# Reading a minibinder against a YcgL domain protein, one variant at a time

The target is the YcgL domain-containing protein I596_163 from Xanthomonadales, shown here as what may be a single domain of it.

Target sequence: MDCFVYKSVRKNDTYIFLRDEEGFDVLPAPLAEQLGELAFVIALQLSPERKLAREDVNVVMRNLHEQGFHLQLPLPDDSFMMGPS

The site is a strand surface bordered by loops. Its strands contribute V5, K7, Y15, F17, F40, V41, I42, L44, Q45 and Q72. Around them lie the loop residues D13, E49, R50, K51, L52, A53, L73 and P74, with D78 and S79 from a helix at the edge. So the site has a greasy, partly aromatic middle, basic patches at K7 and R50/K51, and an acidic spot at D13.

The binder is a 91-residue helical minibinder.

Starting design: LEGQVVDVILLVMLLLGVRPPESEVREFARRIAGVEDDERARRAFVEFFYEVLRKYGVRGFSRGQIEEYRREAFDEILRILRMIWRARRNQ

The predicted pose of the binder on its target:
């Protein structure tokens, strides 16, 4: 399955995966407003055999199939939350 | 356009679980934009890609999985580089 990855220009380390190239209409309006301008990054082929470091590819593929997009947020940094290592 | 090269590298590294400093990636992007030869650019990227993975640590991926990401990343990077090189030749 093809997916098209865009980066939010406004929000650091925030990416949106779309099922359709330039298929921004599937994004809920509040989310589209938060993301602001989107810049194309890369097209990827997703399959059950493809490994993603922090997410299950099957979850990403299901979201793309069911709603047309998958939002990837930066991981929280535990050190910034509550203090020293 | 150089910023697009940075975006490709940062995303692909994130998908591999690696987070190099953005300044290091930007420095590489500037350097590779000046390499106006497909094969020299590919060798430079391969060297940079694996140096980053070794320095910052990649875990849980097979060699084939890593190669797939590298190939996809460079395919998009080369497309961007060709646009940069064409623009420079028209000046």
């Amino acid at each position: 399955m093809d997916c098209f990855v865009y980066k939010s220009v406004r929000k650091n380390d925030t990416y949106i995966f779309l099922r359709d190239e330039e298929g921004f209409d599937v994004l809920p309006a509040p989310l589209a407003e938060q993301l602001g301008e989107l810049a194309f990054v890369i097209a990827l082929q997703l399959s059950p055999e493809r490994k993603l470091a922090r997410e299950d590819v099957n979850v990403v593929m299901r979201n793309l199939h069911e709603q047309g997009f998958h939002l990837q947020l930066p991981l929280p940094d535990d050190s910034f939350m509550m203090g020293p290592s | 356009l150089e910023g697009q090269v940075v975006d490709v590298i940062l995303l692909v590294m994130l998908l591999l679980g690696v987070r190099p400093p953005e300044s290091e990636v930007r420095e590489f992007a500037r350097r590779i934009a000046g390499v106006e030869d497909d094969e020299r650019a590919r060798r430079a990227f391969v060297e940079f890609f694996y140096e980053v993975l070794r320095k910052y640590g990649v875990r849980g991926f097979s060699r084939g999985q890593i190669e797939e990401y590298r190939r996809e990343a460079f395919d998009e990077i080369l497309r961007i580089l060709r646009m940069i090189w064409r623009a420079r030749r028209n000046q």

In the starting model, helix 1 of the binder lies over the strands: D7, V8 and L11 meet V41, L11 also reaches V5 and Y15, and L14 covers Y15. R19, in the loop after that helix, forms a salt bridge with D13. On the other side, F61 and helix 4 (Q65, E68, Y69, E72, E76) cover R50, K51, A53 and I42.

Structures and outcomes alike are computed here, not measured: "better" and "worse" mean predicted interface quality, and nobody knows yet whether any of these designs binds. Each variant is compared with the working design, meaning the best one so far.

## 1. R59->E

This variant made one substitution, R59->E, in the loop before helix 4. It ranked far lower than the starting design, which stayed the working design. R59 had no steady contact with the target, and the model did not settle on a believable complex for E59. The substitution reverses a charge, but the contacts don't explain why that should cost so much.

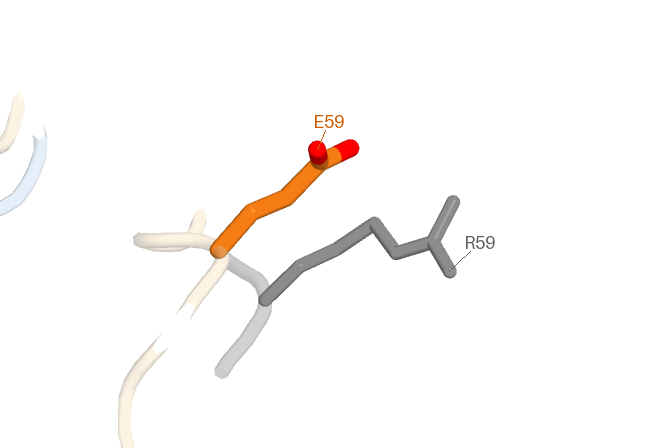
Close-up of R59->E, laid onto the earlier design's pose, with the old side chain in gray and the new one in orange; no target residue is close enough to be drawn (target residues are blue in these close-ups). In every panel, a dashed line is a polar contact in that particular model; the text follows the consensus of the predictions, so the two can differ.

## 2. L10->A, L11->Q, R19->L

Three substitutions came together: L10->A and L11->Q in helix 1, and R19->L in the loop after it. The variant is predicted to be strongly deleterious, and the working design was unchanged. L10 had only grazed Y15, but L11 sat against V5, Y15 and V41, and R19 held its salt bridge to D13. No trustworthy pose came back. A likely reason is polarity: glutamine is a poor match for a greasy patch, and leucine cannot pair with an acid. The shares of the three can't be separated.

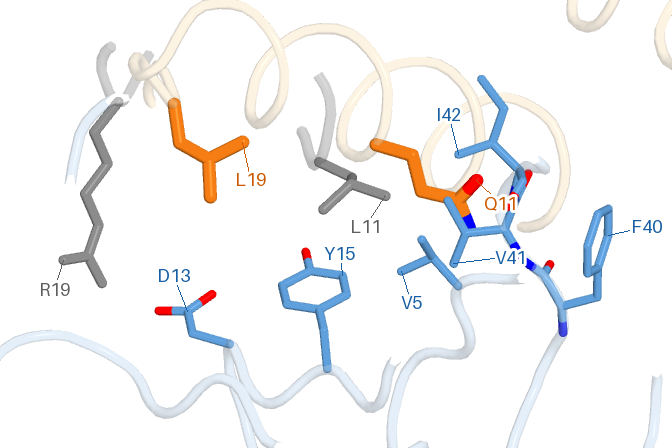
Close-up of L11->Q and R19->L, laid onto the earlier design's pose, with target residues V5, D13, Y15, F40, V41 and I42.

## 3. L16->M

Here L16->M was the only substitution, near the end of helix 1. It is computed to be very unfavorable, so the working design stayed put. L16 made only slight contact with the target's A53, and the methionine version gave no dependable complex. Both side chains are hydrophobic and similar in size, and nothing at the interface accounts for the large drop.

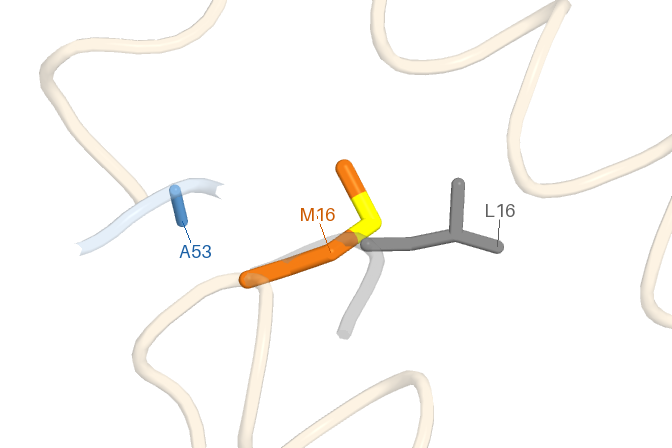
Close-up of L16->M, with target residue A53.

## 4. E47->R

The substitution was E47->R, in helix 3, away from the target. This variant is predicted to be beneficial, and it became the working design. Neither the glutamate nor the arginine touched the target steadily. The charge flips from negative to positive, but the contacts offer no reason for the gain.

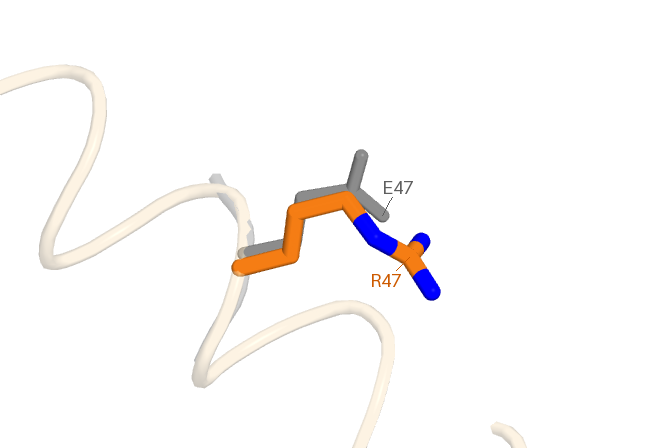
Close-up of E47->R; no target residue is close enough to be drawn.

## 5. L14->K

L14->K changed the helix 1 residue that had covered Y15. It is predicted to improve binding, and was carried forward on top of R47. In place of leucine's greasy contact, K14 formed a salt bridge with D13, hydrogen bonds to D13's backbone and to Q72, and packing against D13 and L75. The backbone hydrogen bond from the binder's G60 to K51 was lost along the way. The gain plausibly reflects charge: a positive side chain suits a spot beside an acid.

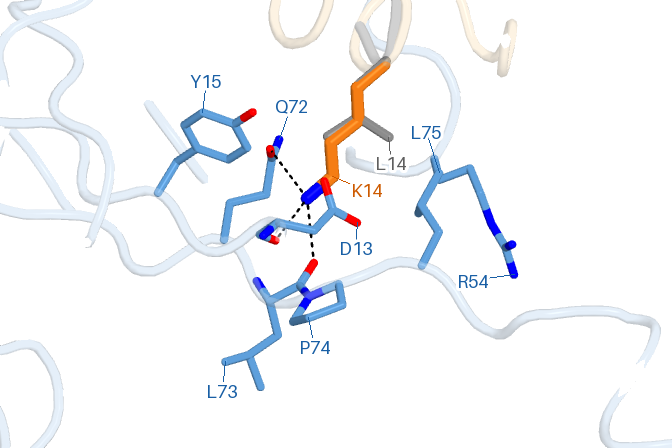
Close-up of L14->K, with target residues D13, Y15, R54, Q72, L73, P74 and L75.

## 6. E76->Q

E76->Q, in helix 4, keeps the side chain's length and removes its charge. The variant ranked far lower, and the working design was kept. E76 had rested against I42; with glutamine, the complex could not be placed with any confidence. Losing the negative charge may matter, though the model shows no target partner for it.

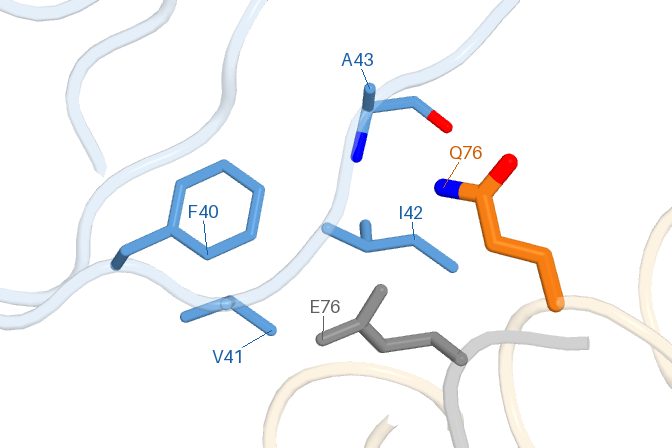
Close-up of E76->Q, laid onto the earlier design's pose, with target residues F40, V41, I42 and A43.

## 7. L11->F, R19->K, E27->I

This variant combined L11->F in helix 1, R19->K in the following loop and E27->I in helix 2. It is predicted to be severely harmful, and was dropped. L11 packed on V5, Y15 and V41; R19, by now, only brushed L75, P76 and D77; E27 had no steady target contact. The model lost its grip on the pose, so there are no new contacts to read, and the set alone does not show which substitution was to blame.

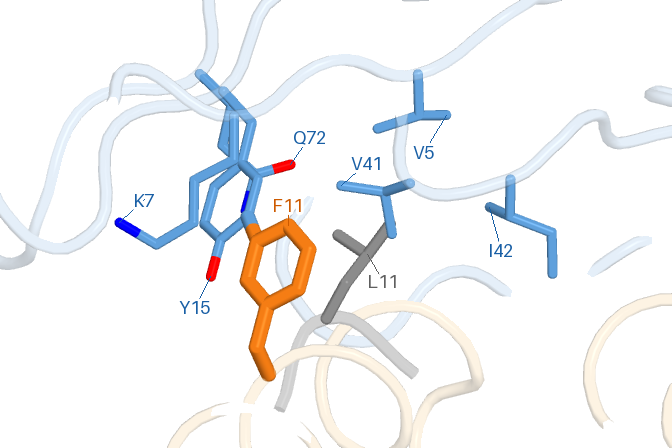
Close-up of L11->F, with target residues V5, K7, Y15, V41, I42 and Q72.

## 8. F61->V

F61->V trimmed an aromatic residue in the loop leading to helix 4. It is predicted to impair binding, though not drastically, and the working design stood. F61 had packed on K51 and A53; V61 kept K51 and lost A53. Q65 gained packing on K51, while D7 lost its packing on K7, and K14 lost its packing on D13 and its hydrogen bond to D13's backbone. Size is the probable issue: valine is too small to cover what phenylalanine covered.

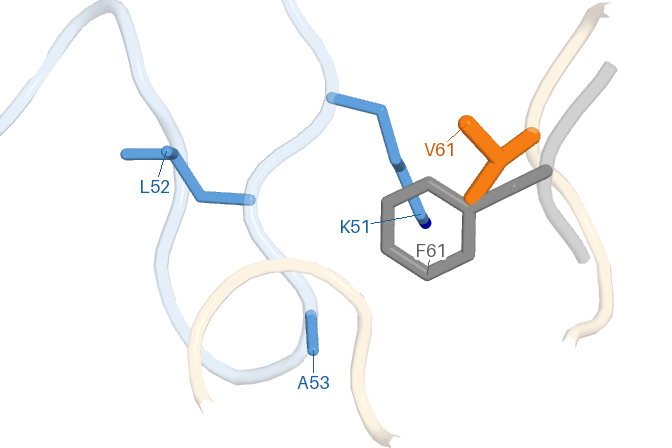
Close-up of F61->V, with target residues K51, L52 and A53.

## 9. L11->F

Now L11->F stood alone. It is predicted to be neutral, so the working design was not replaced. F11 kept V5, Y15 and V41 and added F17, I42 and L44, and L15 gained packing on L52. Against that, Q65 lost its hydrogen bond to E49's backbone. A larger hydrophobic ring evidently fits this greasy patch in the model, but the extra contact brought no predicted gain. It also suggests that L11->F by itself did not sink the earlier triple.

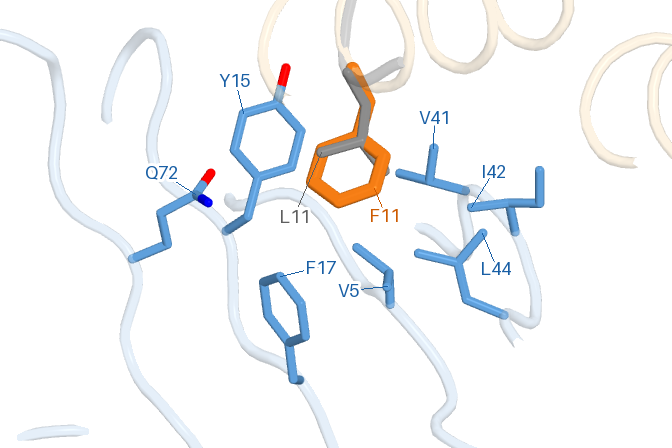
Close-up of L11->F, with target residues V5, Y15, F17, V41, I42, L44 and Q72.

## 10. G17->L

G17->L put a bulky side chain in the loop after helix 1. This is computed to be highly unfavorable, and the working design remained. G17 had merely grazed A53, whereas L17 packed on it, and G60's backbone regained its hydrogen bond to K51. The listed contacts therefore improved while the prediction collapsed. Perhaps this spot has no room for a side chain, but the contacts don't show it.

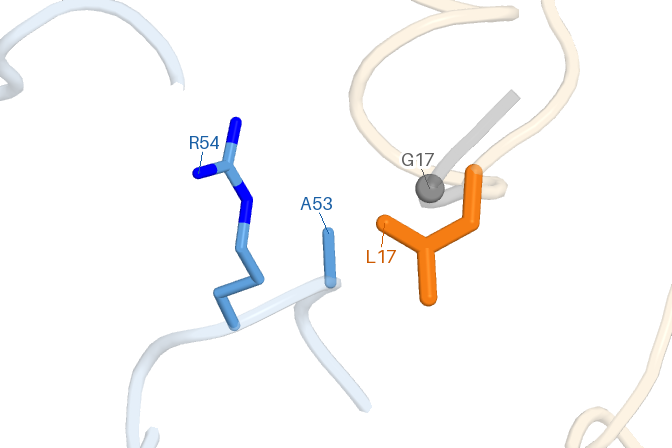
Close-up of G17->L, with target residues A53 and R54.

## 11. Y69->L

Y69->L replaced a helix 4 tyrosine that packs on R50 and whose side chain hydrogen-bonds to K51's backbone. The variant ranked far lower and was not kept. L69 still packed on R50 but could not make the hydrogen bond. D7's salt bridge with K7 went too, while G60's backbone bond to K51 and a contact between F61 and L52 appeared. The likeliest cause is that leucine has neither the hydroxyl nor the aromatic ring.

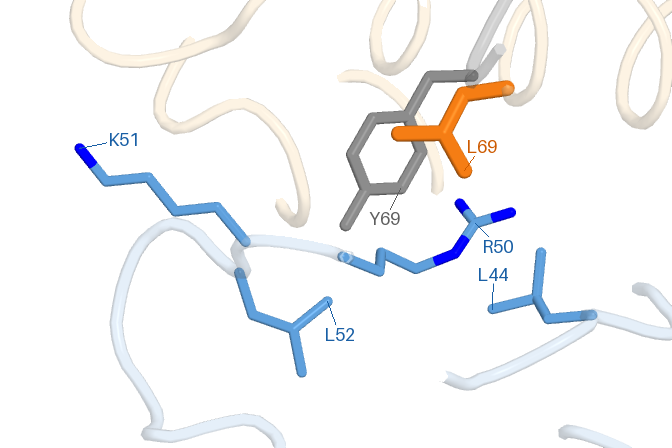
Close-up of Y69->L, with target residues L44, R50, K51 and L52.

## 12. L11->V, F61->M, Y69->F

L11->V, F61->M and Y69->F were made together. The set is predicted to be harmful, and the working design held. V11 kept the contacts with V5, Y15 and V41. M61 kept K51 but lost A53, and F69 kept R50 but lost the hydrogen bond to K51's backbone. K14 also let go of Q72 and its packing on D13. The missing tyrosine hydroxyl may contribute, but the set does not isolate it.

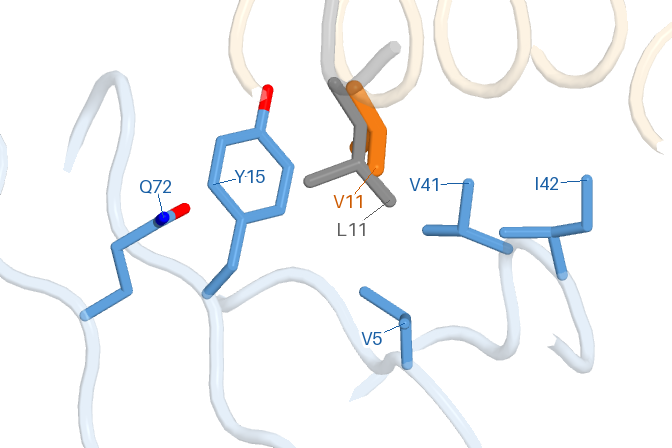
Close-up of L11->V, with target residues V5, Y15, V41, I42 and Q72.

## 13. K14->Y, G17->V, E76->M

This variant carried K14->Y in helix 1, G17->V in the next loop and E76->M in helix 4. It is predicted to be strongly deleterious, and the working design stayed. K14 had been bonded to D13 and Q72, G17 had skimmed A53, and E76 had rested on I42. No reliable pose emerged. Tyrosine carries no positive charge to pair with D13, which may be part of it, but other changes at positions 17 and 76 had already failed on their own.

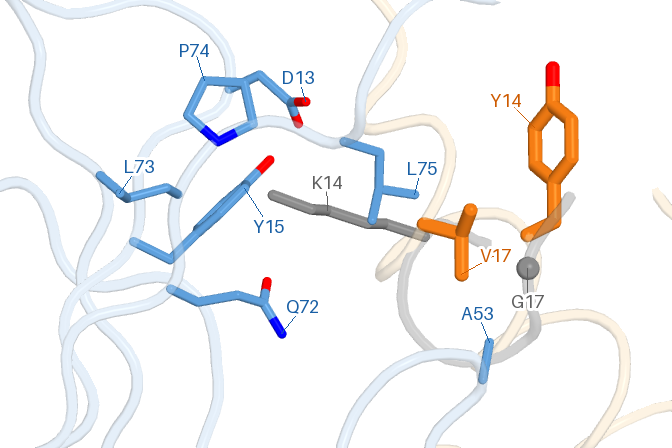
Close-up of K14->Y and G17->V, laid onto the earlier design's pose, with target residues D13, Y15, A53, Q72, L73, P74 and L75.

## 14. E76->L

E76->L swapped the helix 4 acid for a hydrophobic residue. It is computed to be very unfavorable, and the working design was retained. L76 packed on I42 just as E76 had; the only recorded loss was K14's hydrogen bond to Q72. Greasy contact with I42 is evidently not enough here, and the negative charge may again be what is missed.

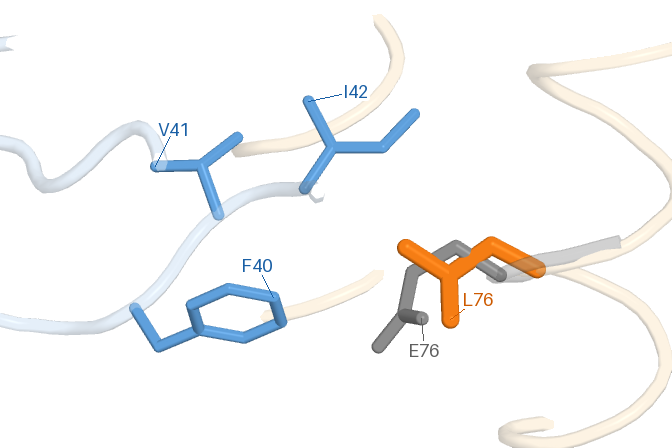
Close-up of E76->L, with target residues F40, V41 and I42.

## 15. L1->M, Q4->M, Q65->E

Three substitutions arrived together: L1->M at the start of the chain, Q4->M early in helix 1 and Q65->E in helix 4. The variant is predicted to be helpful, and it became the working design. Positions 1 and 4 had no steady target contact before or after. Q65 gave up its hydrogen bond to E49's backbone, and E65 packed on K51 instead; G60's backbone bond to K51 returned. An acid beside a lysine makes sense on charge, but the credit belongs to the set.

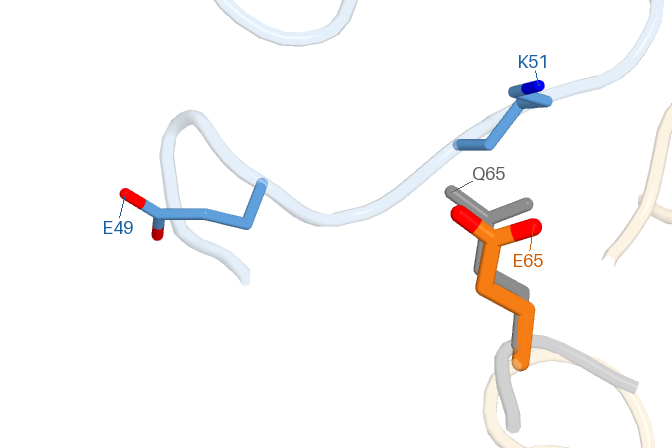
Close-up of Q65->E, with target residues E49 and K51.

## 16. E76->D

E76->D keeps the negative charge on a shorter side chain. The variant ranked far lower, leaving the working design in place. D76 still packed on I42, but E68 lost its salt bridge with R50. Since the charge was kept, side-chain length seems to matter as well.

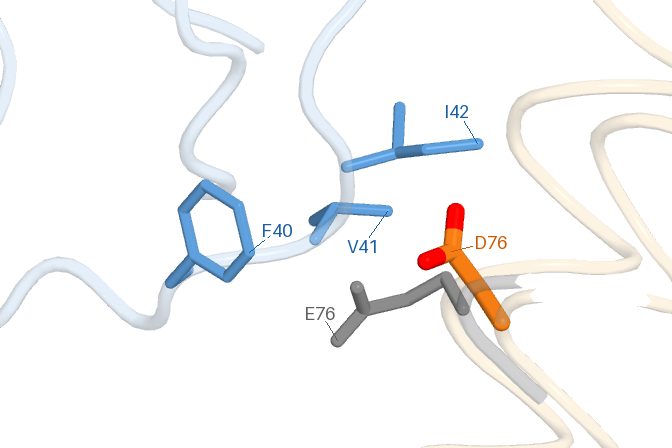
Close-up of E76->D, with target residues F40, V41 and I42.

## 17. D7->Y, R19->Q, E68->M

D7->Y in helix 1, R19->Q in the loop and E68->M in helix 4 formed this variant. It is predicted to impair binding severely, and was set aside. D7 had a salt bridge with K7, and E68 had one with R50; R19 only brushed D13, D78 and S79. The complex no longer resolved into a credible pose. Removing two acids that face basic residues is a reasonable suspect, though the three were never separated.

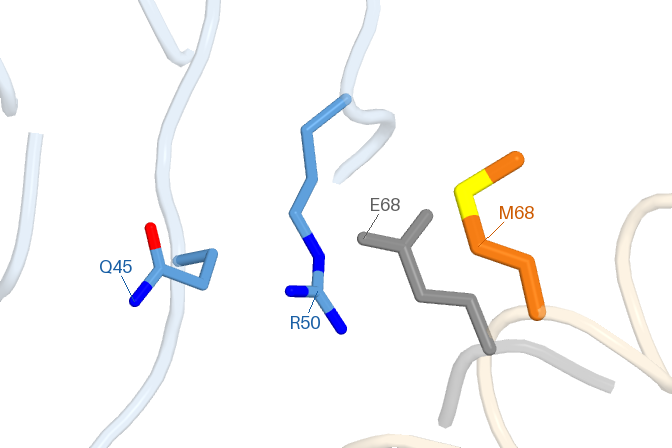
Close-up of E68->M, laid onto the earlier design's pose, with target residues Q45 and R50.

## 18. E72->A

E72->A cut back a helix 4 residue that packed on L44, hydrogen-bonded to Q45's backbone and formed a salt bridge with R50. It is predicted to be harmless, neither gaining nor losing appreciably, so the working design stayed. A72 only skimmed I42 and L44. E68 still paired with R50, which may be why the loss was tolerated.

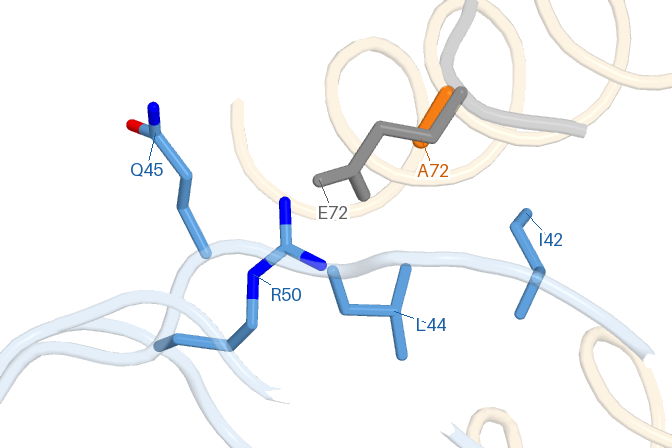
Close-up of E72->A, with target residues I42, L44, Q45 and R50.

## 19. V12->M, G17->Q, Y69->F

The substitutions were V12->M in helix 1, G17->Q in the loop and Y69->F in helix 4. Together they are computed to be highly unfavorable, and the working design was kept. M12 gained packing on I42, Q17 packed on A53 and R54, and F69 packed on R50 and L52 but lost the hydrogen bond to K51's backbone. Added contact did not rescue the set. The lost hydrogen bond and the filled glycine position are both candidates.

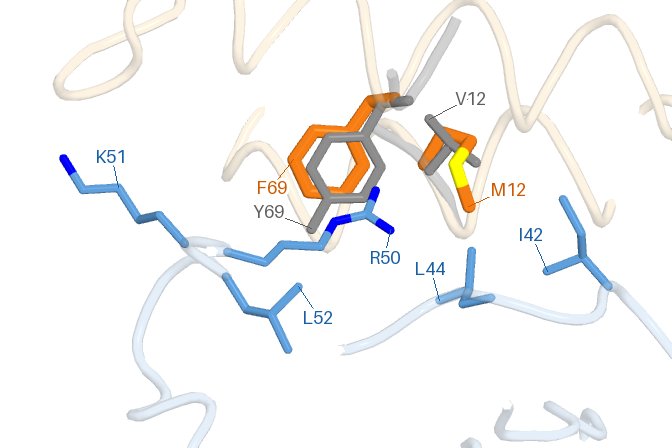
Close-up of Y69->F and V12->M, with target residues I42, L44, R50, K51 and L52.

## The final design

The overall best is the working design reached with L1->M, Q4->M and Q65->E, which also carries E47->R and L14->K. It ranks far higher than the starting design, and its interface is modelled with confidence.

Final design: MEGMVVDVILLVMKLLGVRPPESEVREFARRIAGVEDDERARRAFVRFFYEVLRKYGVRGFSRGEIEEYRREAFDEILRILRMIWRARRNQ

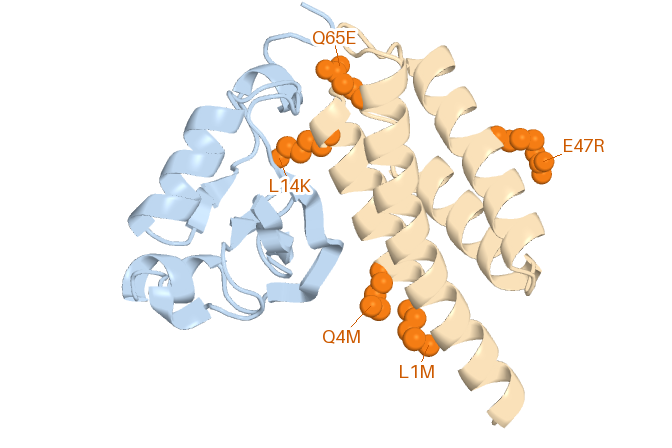
The whole final complex, target in pale blue and binder in pale orange, with the side chains that differ from the start shown as orange spheres.

## What this target wants from a binder

The predictions favor a large hydrophobic residue at position 11, over V5, Y15 and V41: leucine and phenylalanine came out level, while valine and glutamine appeared only in losing sets. At position 14 they favor lysine, which reaches D13 and Q72, over leucine.

Around R50 and K51, they favor phenylalanine at 61 and tyrosine at 69. Valine at 61 and leucine at 69 each lost alone, and phenylalanine at 69 appeared only in losing sets. Acids suit this basic side of the site: E68 pairs with R50, D7 pairs with K7 across the interface, and E65 came in with a winning set. None of these three was tested alone. E72 looks dispensable, since alanine did as well.

Position 76 should stay glutamate. Glutamine, leucine and aspartate each failed badly alone, which suggests that charge and length both count, even though the only contact seen is with I42.

The predictions also warn against filling G17, where leucine failed despite touching more of the target. Nor is distance from the target a sign of safety: R59->E and L16->M were heavily penalized with little or no contact to explain it, while E47->R helped with none. Extra contacts alone are a poor guide here; what the predictions reward is matching charge to charge and grease to grease, while leaving the sensitive positions alone.